Designing a minibinder against cytochrome c

The target is cytochrome c from Alphaproteobacteria: MRKLLITALVAMTATSAFAADTTKDDVVEARRAYFTLLGHDMGTLAAMAKGEVEYSVEKAKAASGNMMTVASYNAAGLYTPGTSNVDLPGKTRALPVIWEDMAGYQAKGKEFYQALVALNDVAGEGRPALGKALGKLGGTCKGCHKEFRAKDF

The starting binder is: DEEDAQLIAILEVVLRIFRRRLRQARRRGDPSRVRYIERKARKARSLARRALRSKSEEDIEDFRIFAYLMGMDDDIDDDEKKELLKLLE

A model of the two together, with the target as the first chain:
């Protein structure tokens, strides 16, 4: 019992020291990973809608369900002040205006989420329903990117 | 007829968007982007031609899906997107 406690304590202290040194970089990396996961499943849905791969009810539902799972993650903690493209050049495309207009940024996230729910509701109903819903979802992505994301790193 | 006129109107907007995007890509000196846009334009014409010839639900929806998915492109501007969606809705 006592030997186990000593080992756990040492591991915890090492982890804490490492995390404190890279907090802003970790936030930016997690933020990018969040959008990478969304993009992956969105690409799967787009390929089926375009007829580039065979449409499958099971695969469409799985990909849209994955996006719902990612979107359920509370990303608010990933927007630590001082993590914009001005603060961390080359590491993020997030514009400072996100922190100047957080309510506007969150409204864009709500539009995305509402479109994603609508896509998830119809993903298994065939290519026409999938394609229409996916186009509308893509529009919410662009609406956010136009205002809140830099064109380049 | 009315359906054909709708498909032709959608194609005219799609091709106008591609011509603008091609001008931008050529001005930037981006040959890989030019080739990509040219492929997309050829695909649009092929899908529209097939839909107009066959009149089948599947071919019409393939073209309409193509047009819907143009809204995912970062290069389409807001006015073009609004015009295209009005025709698709």
């Amino acid at each position: 019992m006592r030997k186990l406690l000593i080992t756990a304590l040492v591991a915890m202290t090492a982890t804490s020291a490492f995390a404190a040194d890279t907090t802003k970089d970790d936030v930016v990396e997690a933020r990018r990973a969040y959008f990478t996961l969304l993009g992956h499943d969105m690409g799967t849905l787009a390929a089926m809608a375009k007829g580039e791969v065979e449409y499958s009810v099971e695969k469409a539902k799985a990909a849209s369900g994955n996006m719902m799972t990612v979107a359920s993650y509370n990303a608010a903690g990933l927007y630590t002040p001082g993590t914009s493209n001005v603060d961390l050049p080359g590491k993020t495309r997030a514009l400072p205006v996100i922190w100047e207009d957080m309510a506007g940024y969150q409204a864009k996230g709500k539009e995305f989420y509402q479109a994603l729910v609508a896509l998830n509701d119809v993903a298994g109903e065939g290519r026409p329903a999938l394609g229409k819903a996916l186009g509308k979802l893509g529009g919410t992505c662009k609406g956010c990117h136009k205002e809140f994301r830099a064109k380049d790193f | 007829d009315e359906e054909d006129a709708q498909l032709i109107a959608i194609l005219e907007v799609v091709l106008r968007i591609f011509r603008r995007r091609l001008r931008q890509a050529r001005r930037r000196g981006d040959p890989s982007r030019v080739r990509y846009i040219e492929r997309k334009a050829r695909k649009a014409r092929s899908l529209a031609r097939r839909a107009l010839r066959s009149k089948s639900e599947e071919d019409i929806e393939d073209f309409r899906i193509f047009a819907y998915l143009m809204g995912m492109d970062d290069d389409i501007d807001d006015d073009e997107k609004k015009e295209l969606l009005k025709l698709l809705e």

All structures and binding outcomes here are computed estimates, and none has been measured.

Can we make L69V and D74E without losing predicted binding? No, it drops sharply. Leu69, on the binder's third helix, rests against the target's Lys50 and Leu134, while Asp74, in the following loop, forms a salt bridge with the target's Arg149. The variant cannot be placed reliably, so either the shorter valine or the longer acid could be responsible. The starting design remains the incumbent, the best so far.

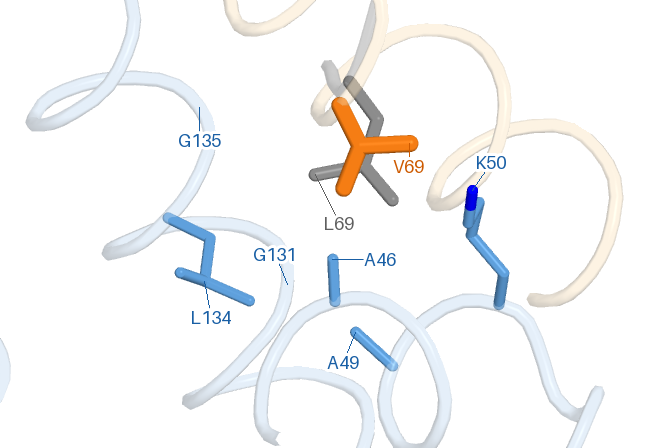
L69V near the target's Ala49, Lys50 and Leu134, with the old side chain gray, the new one orange and target residues blue. Each close-up shows one of several predicted models, with close polar atoms joined by dashes; a bond that most other predictions lack is treated as absent in the text.

What is the predicted verdict on L69A with D77E? Much weaker binding, again with no dependable placement. The binder's loop residue Asp77 only grazes the target's Lys142, so suspicion falls on alanine, probably too short to reach the surface that Leu69 covers.

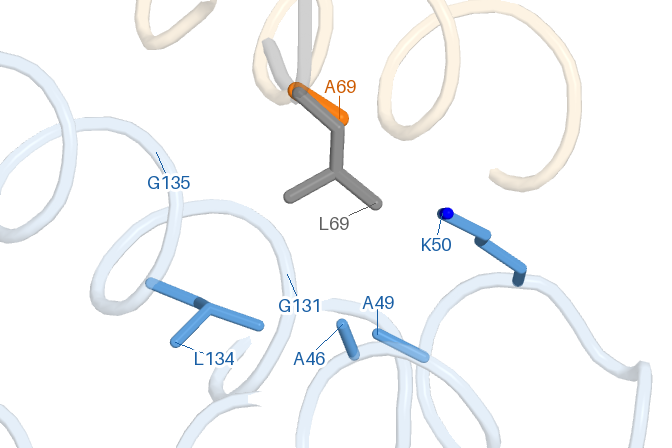
L69A, overlaid on the earlier pose, near the target's Lys50 and Leu134.

Which way does predicted binding move with E61A, I65W and E89Q? Far downward. On the third helix, Glu61 touches the target's Pro128, and Ile65 nestles among its Ala49, Arg127, Pro128 and Gly131. The binder's terminal Glu89 pairs with the target's Lys136. Tryptophan may overfill the space at 65, but without a credible modelled complex the swaps cannot be separated.

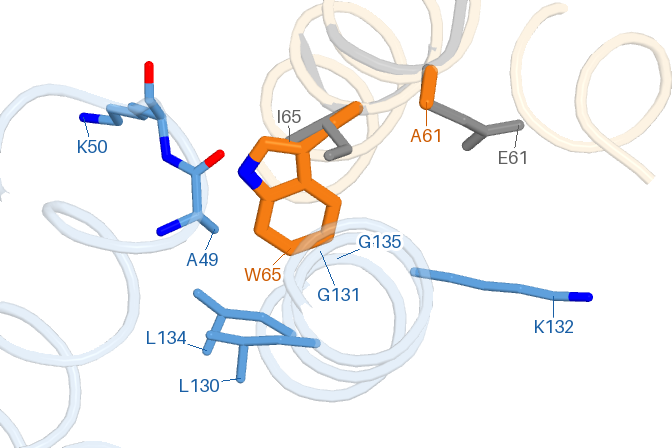
I65W and E61A, overlaid on the earlier pose, with the target's Ala49, Gly131 and Leu134.

Does K81Q weaken predicted binding? No, it strengthens it greatly. On the binder's fourth helix, Lys81 hydrogen-bonds to the backbone of the target's Gly139, whereas glutamine bonds to that of Gly135. The binder's Asp74 also gains a hydrogen bond to the target's His145. Glutamine probably suits this lysine-rich surface because it donates hydrogen bonds without bringing positive charge. This variant becomes the incumbent.

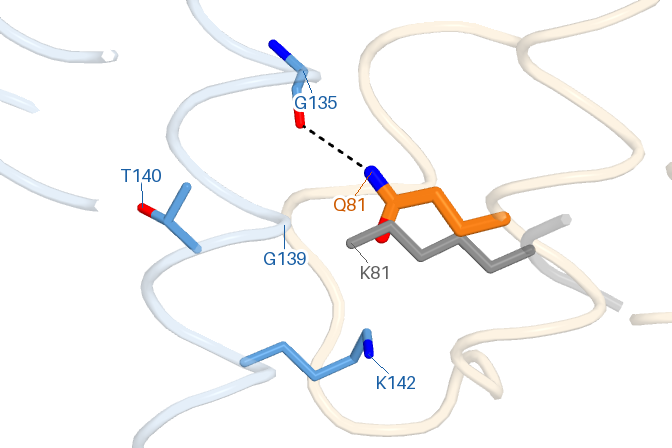
K81Q with the target's Gly135, Gly139 and Lys142.

Say we introduce E61Q, D77R and D78V: predicted gain, loss or no real change? No real change. Gln61 still touches the target's Pro128, and Arg77 only brushes its Lys142. Valine removes the salt bridge between that lysine and Asp78, on the binder's fourth helix, so this pairing appears dispensable here. The incumbent stays.

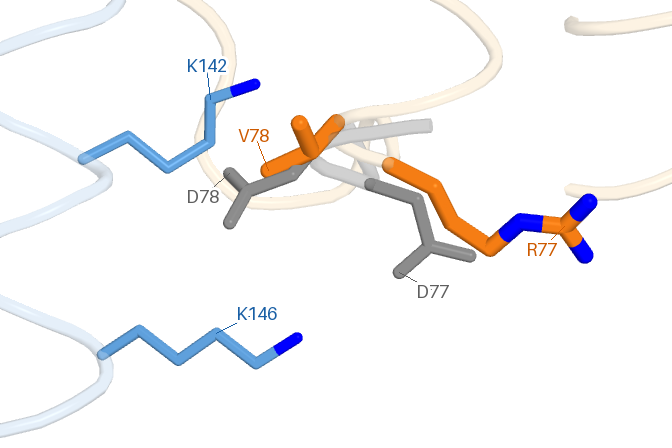
D78V and D77R with the target's Lys142 and Lys146.

How does predicted affinity respond to I76L and E89D? It rises. In the binder's loop, leucine keeps isoleucine's packing against the target's Lys142, though a backbone hydrogen bond goes. The shorter acid at 89 retains the salt bridge to the target's Lys136. These contacts do not explain the gain, and both swaps join the incumbent.

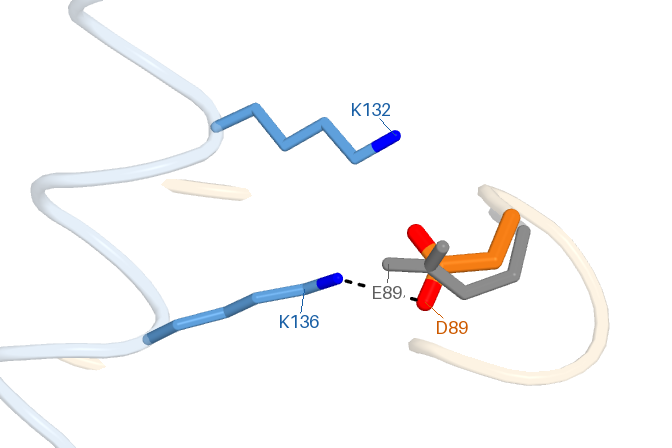
E89D with the target's Lys132 and Lys136.

Can we make L76W and D78N and keep predicted binding? No, it falls steeply. Trp76 still lies against the target's Lys142 and adds a backbone hydrogen bond, while Asn78 gives up the salt bridge to its Lys146. Since the earlier trial tolerates losing this acid, tryptophan's bulk is a plausible culprit, though the contacts do not show it.

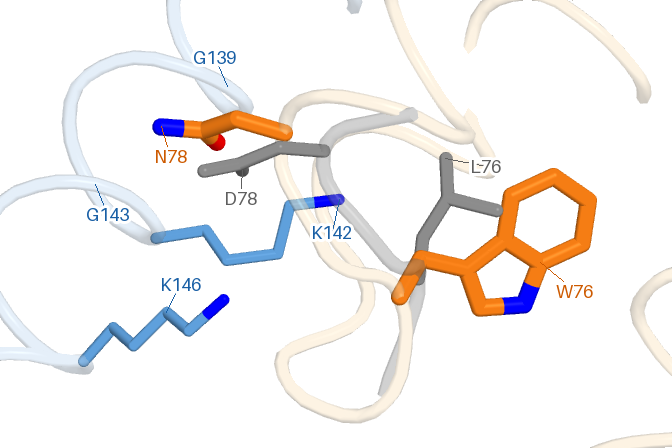
D78N and L76W with the target's Lys142 and Lys146.

What is the computed verdict on D1S with G71N? About the same binding. The binder's first residue has no lasting target contact either way. On the third helix, Asn71 leans on the target's Gly135 but loses glycine's backbone hydrogen bond to Gly139. The binder's Asp73 gains a salt bridge to the target's Lys50 while Asp74 releases His145 and Arg149, perhaps an even trade. Neither swap is kept.

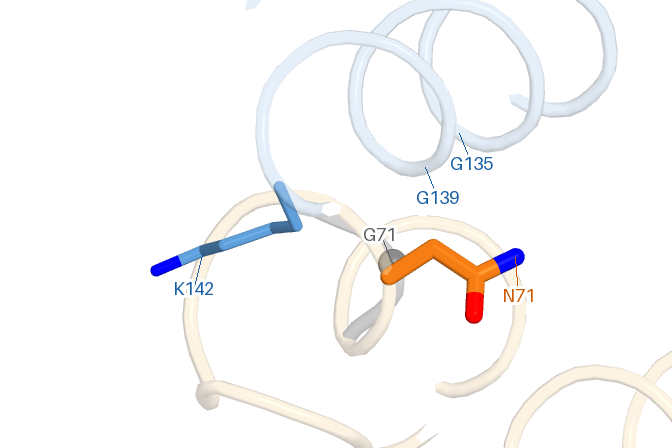
G71N with the target's Gly135, Gly139 and Lys142.

Where does predicted binding go with E61V and L69H? Steeply down, with no trustworthy placement. Glu61 only rests on the target's Pro128, whereas Leu69 now covers its Lys50, Gly131 and Leu134. A rigid, polar histidine probably fits this largely nonpolar patch badly, although the valine may contribute.

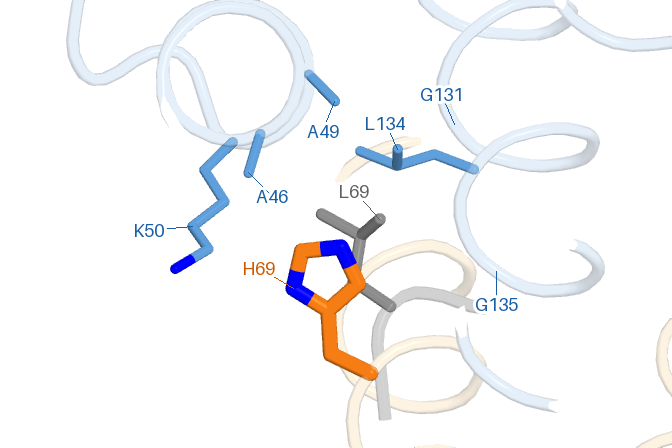
L69H with the target's Lys50, Gly131 and Leu134.

Does L69M weaken predicted binding? No, it looks unaffected. Methionine keeps leucine's partners and also reaches the target's Ala46 and Ala49, while the binder's Tyr68, Met72 and Leu76 lose some packing. Taken with the valine, alanine and histidine trials, this suggests that 69 needs a fairly long, nonpolar side chain. Leucine stays.

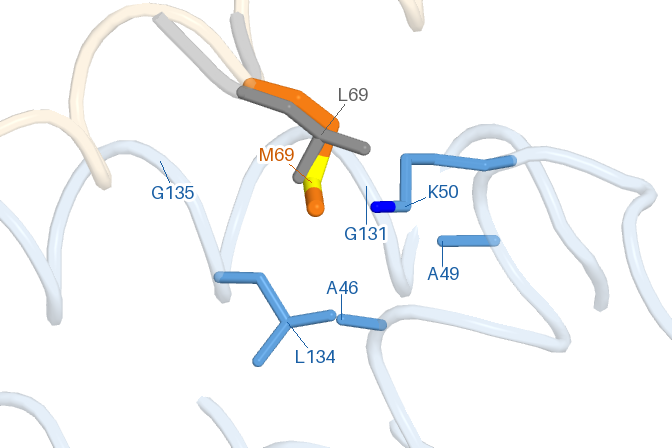
L69M with the target's Ala46, Ala49, Lys50 and Leu134.

Suppose we make L76I and D89W: is a gain, a loss or no change expected? A large loss, and the complex becomes too uncertain to read. Isoleucine already sat against the target's Lys142 in earlier incumbents, so the likelier cause is tryptophan, which is bulky and cannot form Asp89's salt bridge with the target's Lys136.

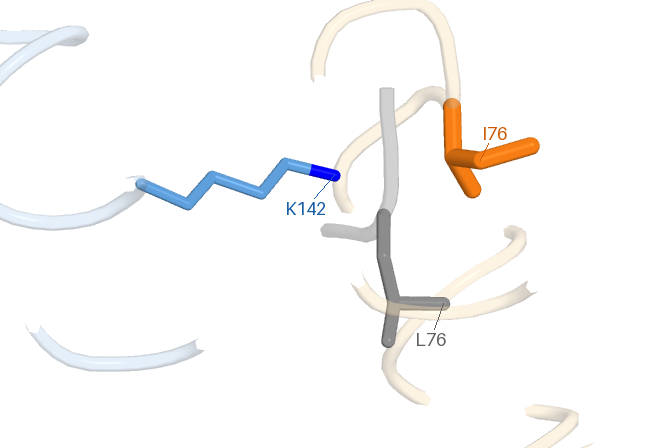
L76I with the target's Lys142.

What happens to predicted affinity with M72F, D73Q and D74Y? It falls a long way. At the end of the binder's third helix, phenylalanine trades methionine's contact with the target's Leu134 for Met42. Loop position 73 touches the target only lightly either way. Tyr74 loses aspartate's bonds to the target's His145 and Arg149, and the binder's Gly71 and Leu76 lose contacts too. The aromatic rings may together unsettle this stretch.

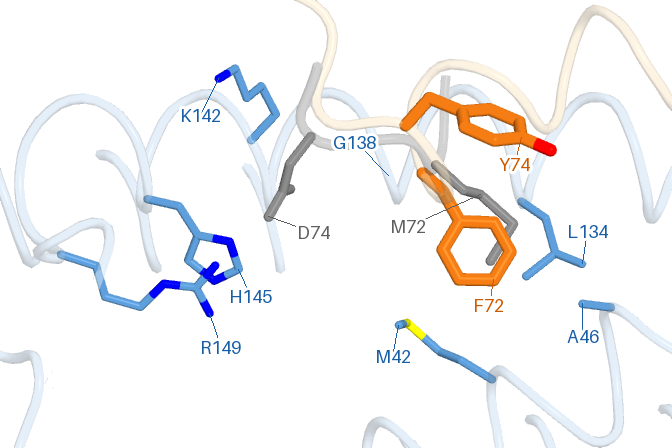
M72F and D74Y with the target's Met42, Leu134, His145 and Arg149.

Can we add R19E, G71Q and D77E without losing predicted binding? Yes, it should improve. Gln71 keeps the backbone hydrogen bond to the target's Gly139, and also packs on Gly135 and bonds to its backbone, which glycine leaves exposed. Glu19, on the first helix, has no regular target contact, and Glu77 merely skims the target's Lys142. Glutamine's reach is an appealing explanation, but added negative charge may also help. All three swaps enter the incumbent.

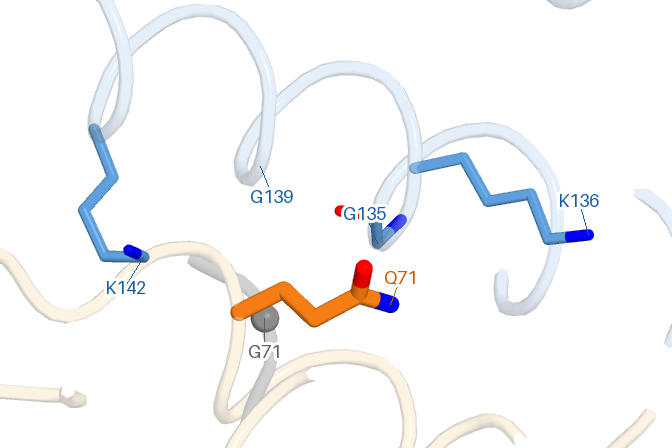
G71Q with the target's Gly135 and Gly139.

What verdict does the prediction give E57K, E61A and K86R? No real change. Binder positions 57 and 86, on the third and fourth helices, stay clear of the target, and Ala61 keeps only a faint touch on its Pro128. Position 61 seems forgiving, which points to its companion swaps in the earlier losses. The incumbent stands.

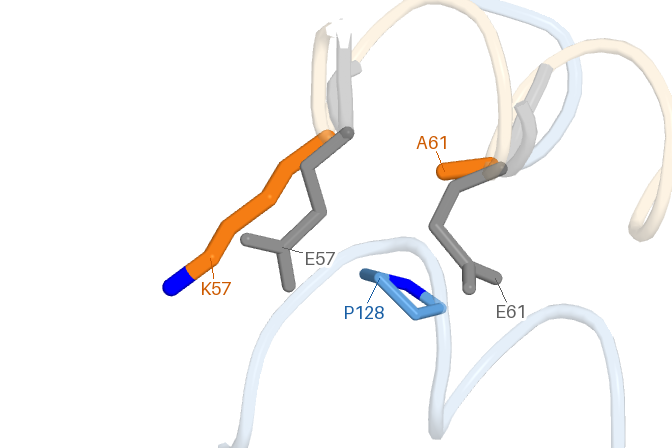
E61A and E57K with the target's Pro128.

In which direction do L76Q and E77Q move predicted binding? Downward. In the incumbent, Leu76 both packs on the target's Lys142 and makes a backbone hydrogen bond to it, while Glu77 grazes it. Neither glutamine holds a contact, and the binder's Gln71 and Asp78 lose their bonds to the target's Gly139 and Lys142. A polar residue at 76 probably sits poorly on lysine's hydrocarbon stem.

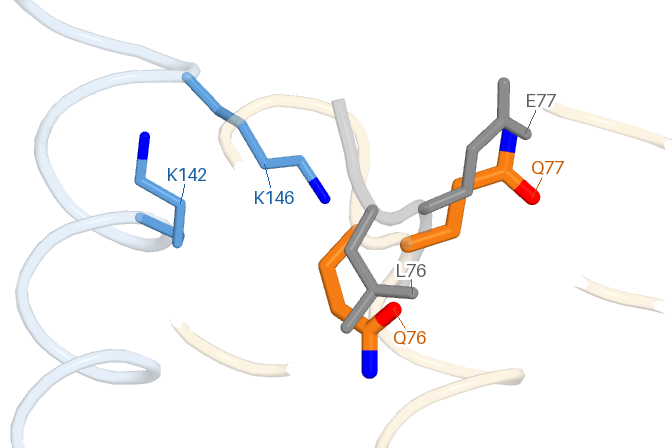
L76Q and E77Q with the target's Lys142 and Lys146.

Do Q71A, Q81M and D89E weaken predicted binding? Yes, greatly. Ala71 still touches the target's Gly135 but loses the hydrogen bonds to it and Gly139. Met81 exchanges glutamine's hydrogen bond, by now to the target's Lys142, for packing on Gly139, and Glu89 lets go of Lys136. Each swap removes polar bonding, so the cost may be shared.

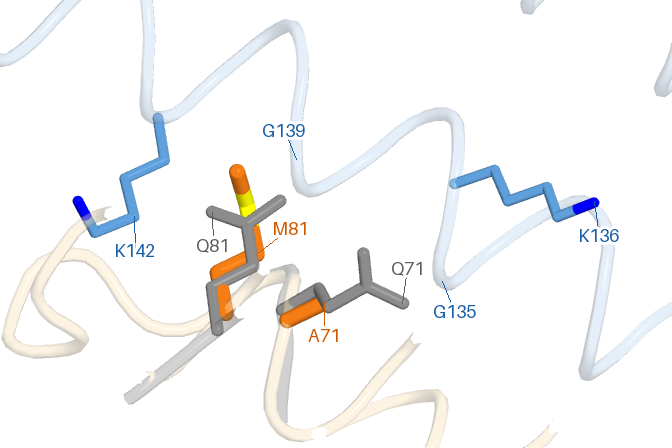
Q71A and Q81M with the target's Gly135, Gly139 and Lys142.

Say we make L76A: predicted gain, loss or no real change? A loss. Alanine still touches the target's Lys142, but without Leu76's backbone hydrogen bond. The binder's Gln71, Asp74 and Asp78 also lose bonds to the target's Gly139, His145 and Lys142, respectively, though Asp74 gains a backbone bond to Lys142. This lone swap suggests that leucine's size helps position the whole loop.

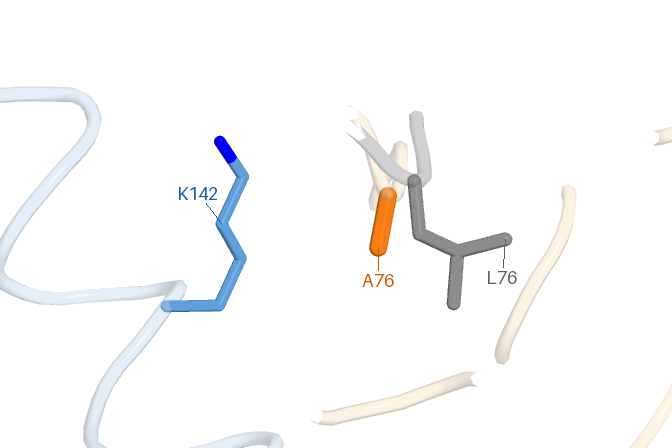
L76A with the target's Lys142.

The best design carries R19E, G71Q, I76L, D77E, K81Q and E89D, and is predicted, with a confidently modelled interface, to bind far better than the start.

Its sequence is: DEEDAQLIAILEVVLRIFERRLRQARRRGDPSRVRYIERKARKARSLARRALRSKSEEDIEDFRIFAYLMQMDDDLEDDEQKELLKLLD

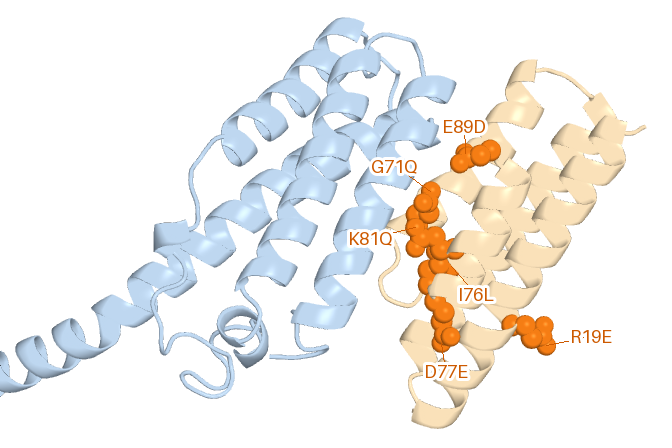
The whole final complex, target pale blue and binder pale orange, with side chains that differ from the start as orange spheres.

For this target, the predictions favor a nonpolar core on the binder's third helix: Ile65 against the target's Ala49, Pro128 and Gly131, with Met72 and leucine or methionine at 69 against its Leu134. They favor a medium-sized aliphatic residue at 76, on the target's Lys142, and neutral hydrogen-bonding glutamines at 71 and 81, near its Gly135, Gly139 and Lys142. K81Q is the only gain traced to a single swap.

Around this core, the binder's Asp62, Asp74, Asp78 and Asp89 meet the target's Arg127, Arg149, Lys146 and Lys136, though not every salt bridge appears essential. The predictions argue against lysine at 81 and alanine at 76. Less certainly, because these come in combinations, they disfavor short or polar residues at 69, glutamine at 76, and aromatic bulk at 65, 72, 74, 76 or 89.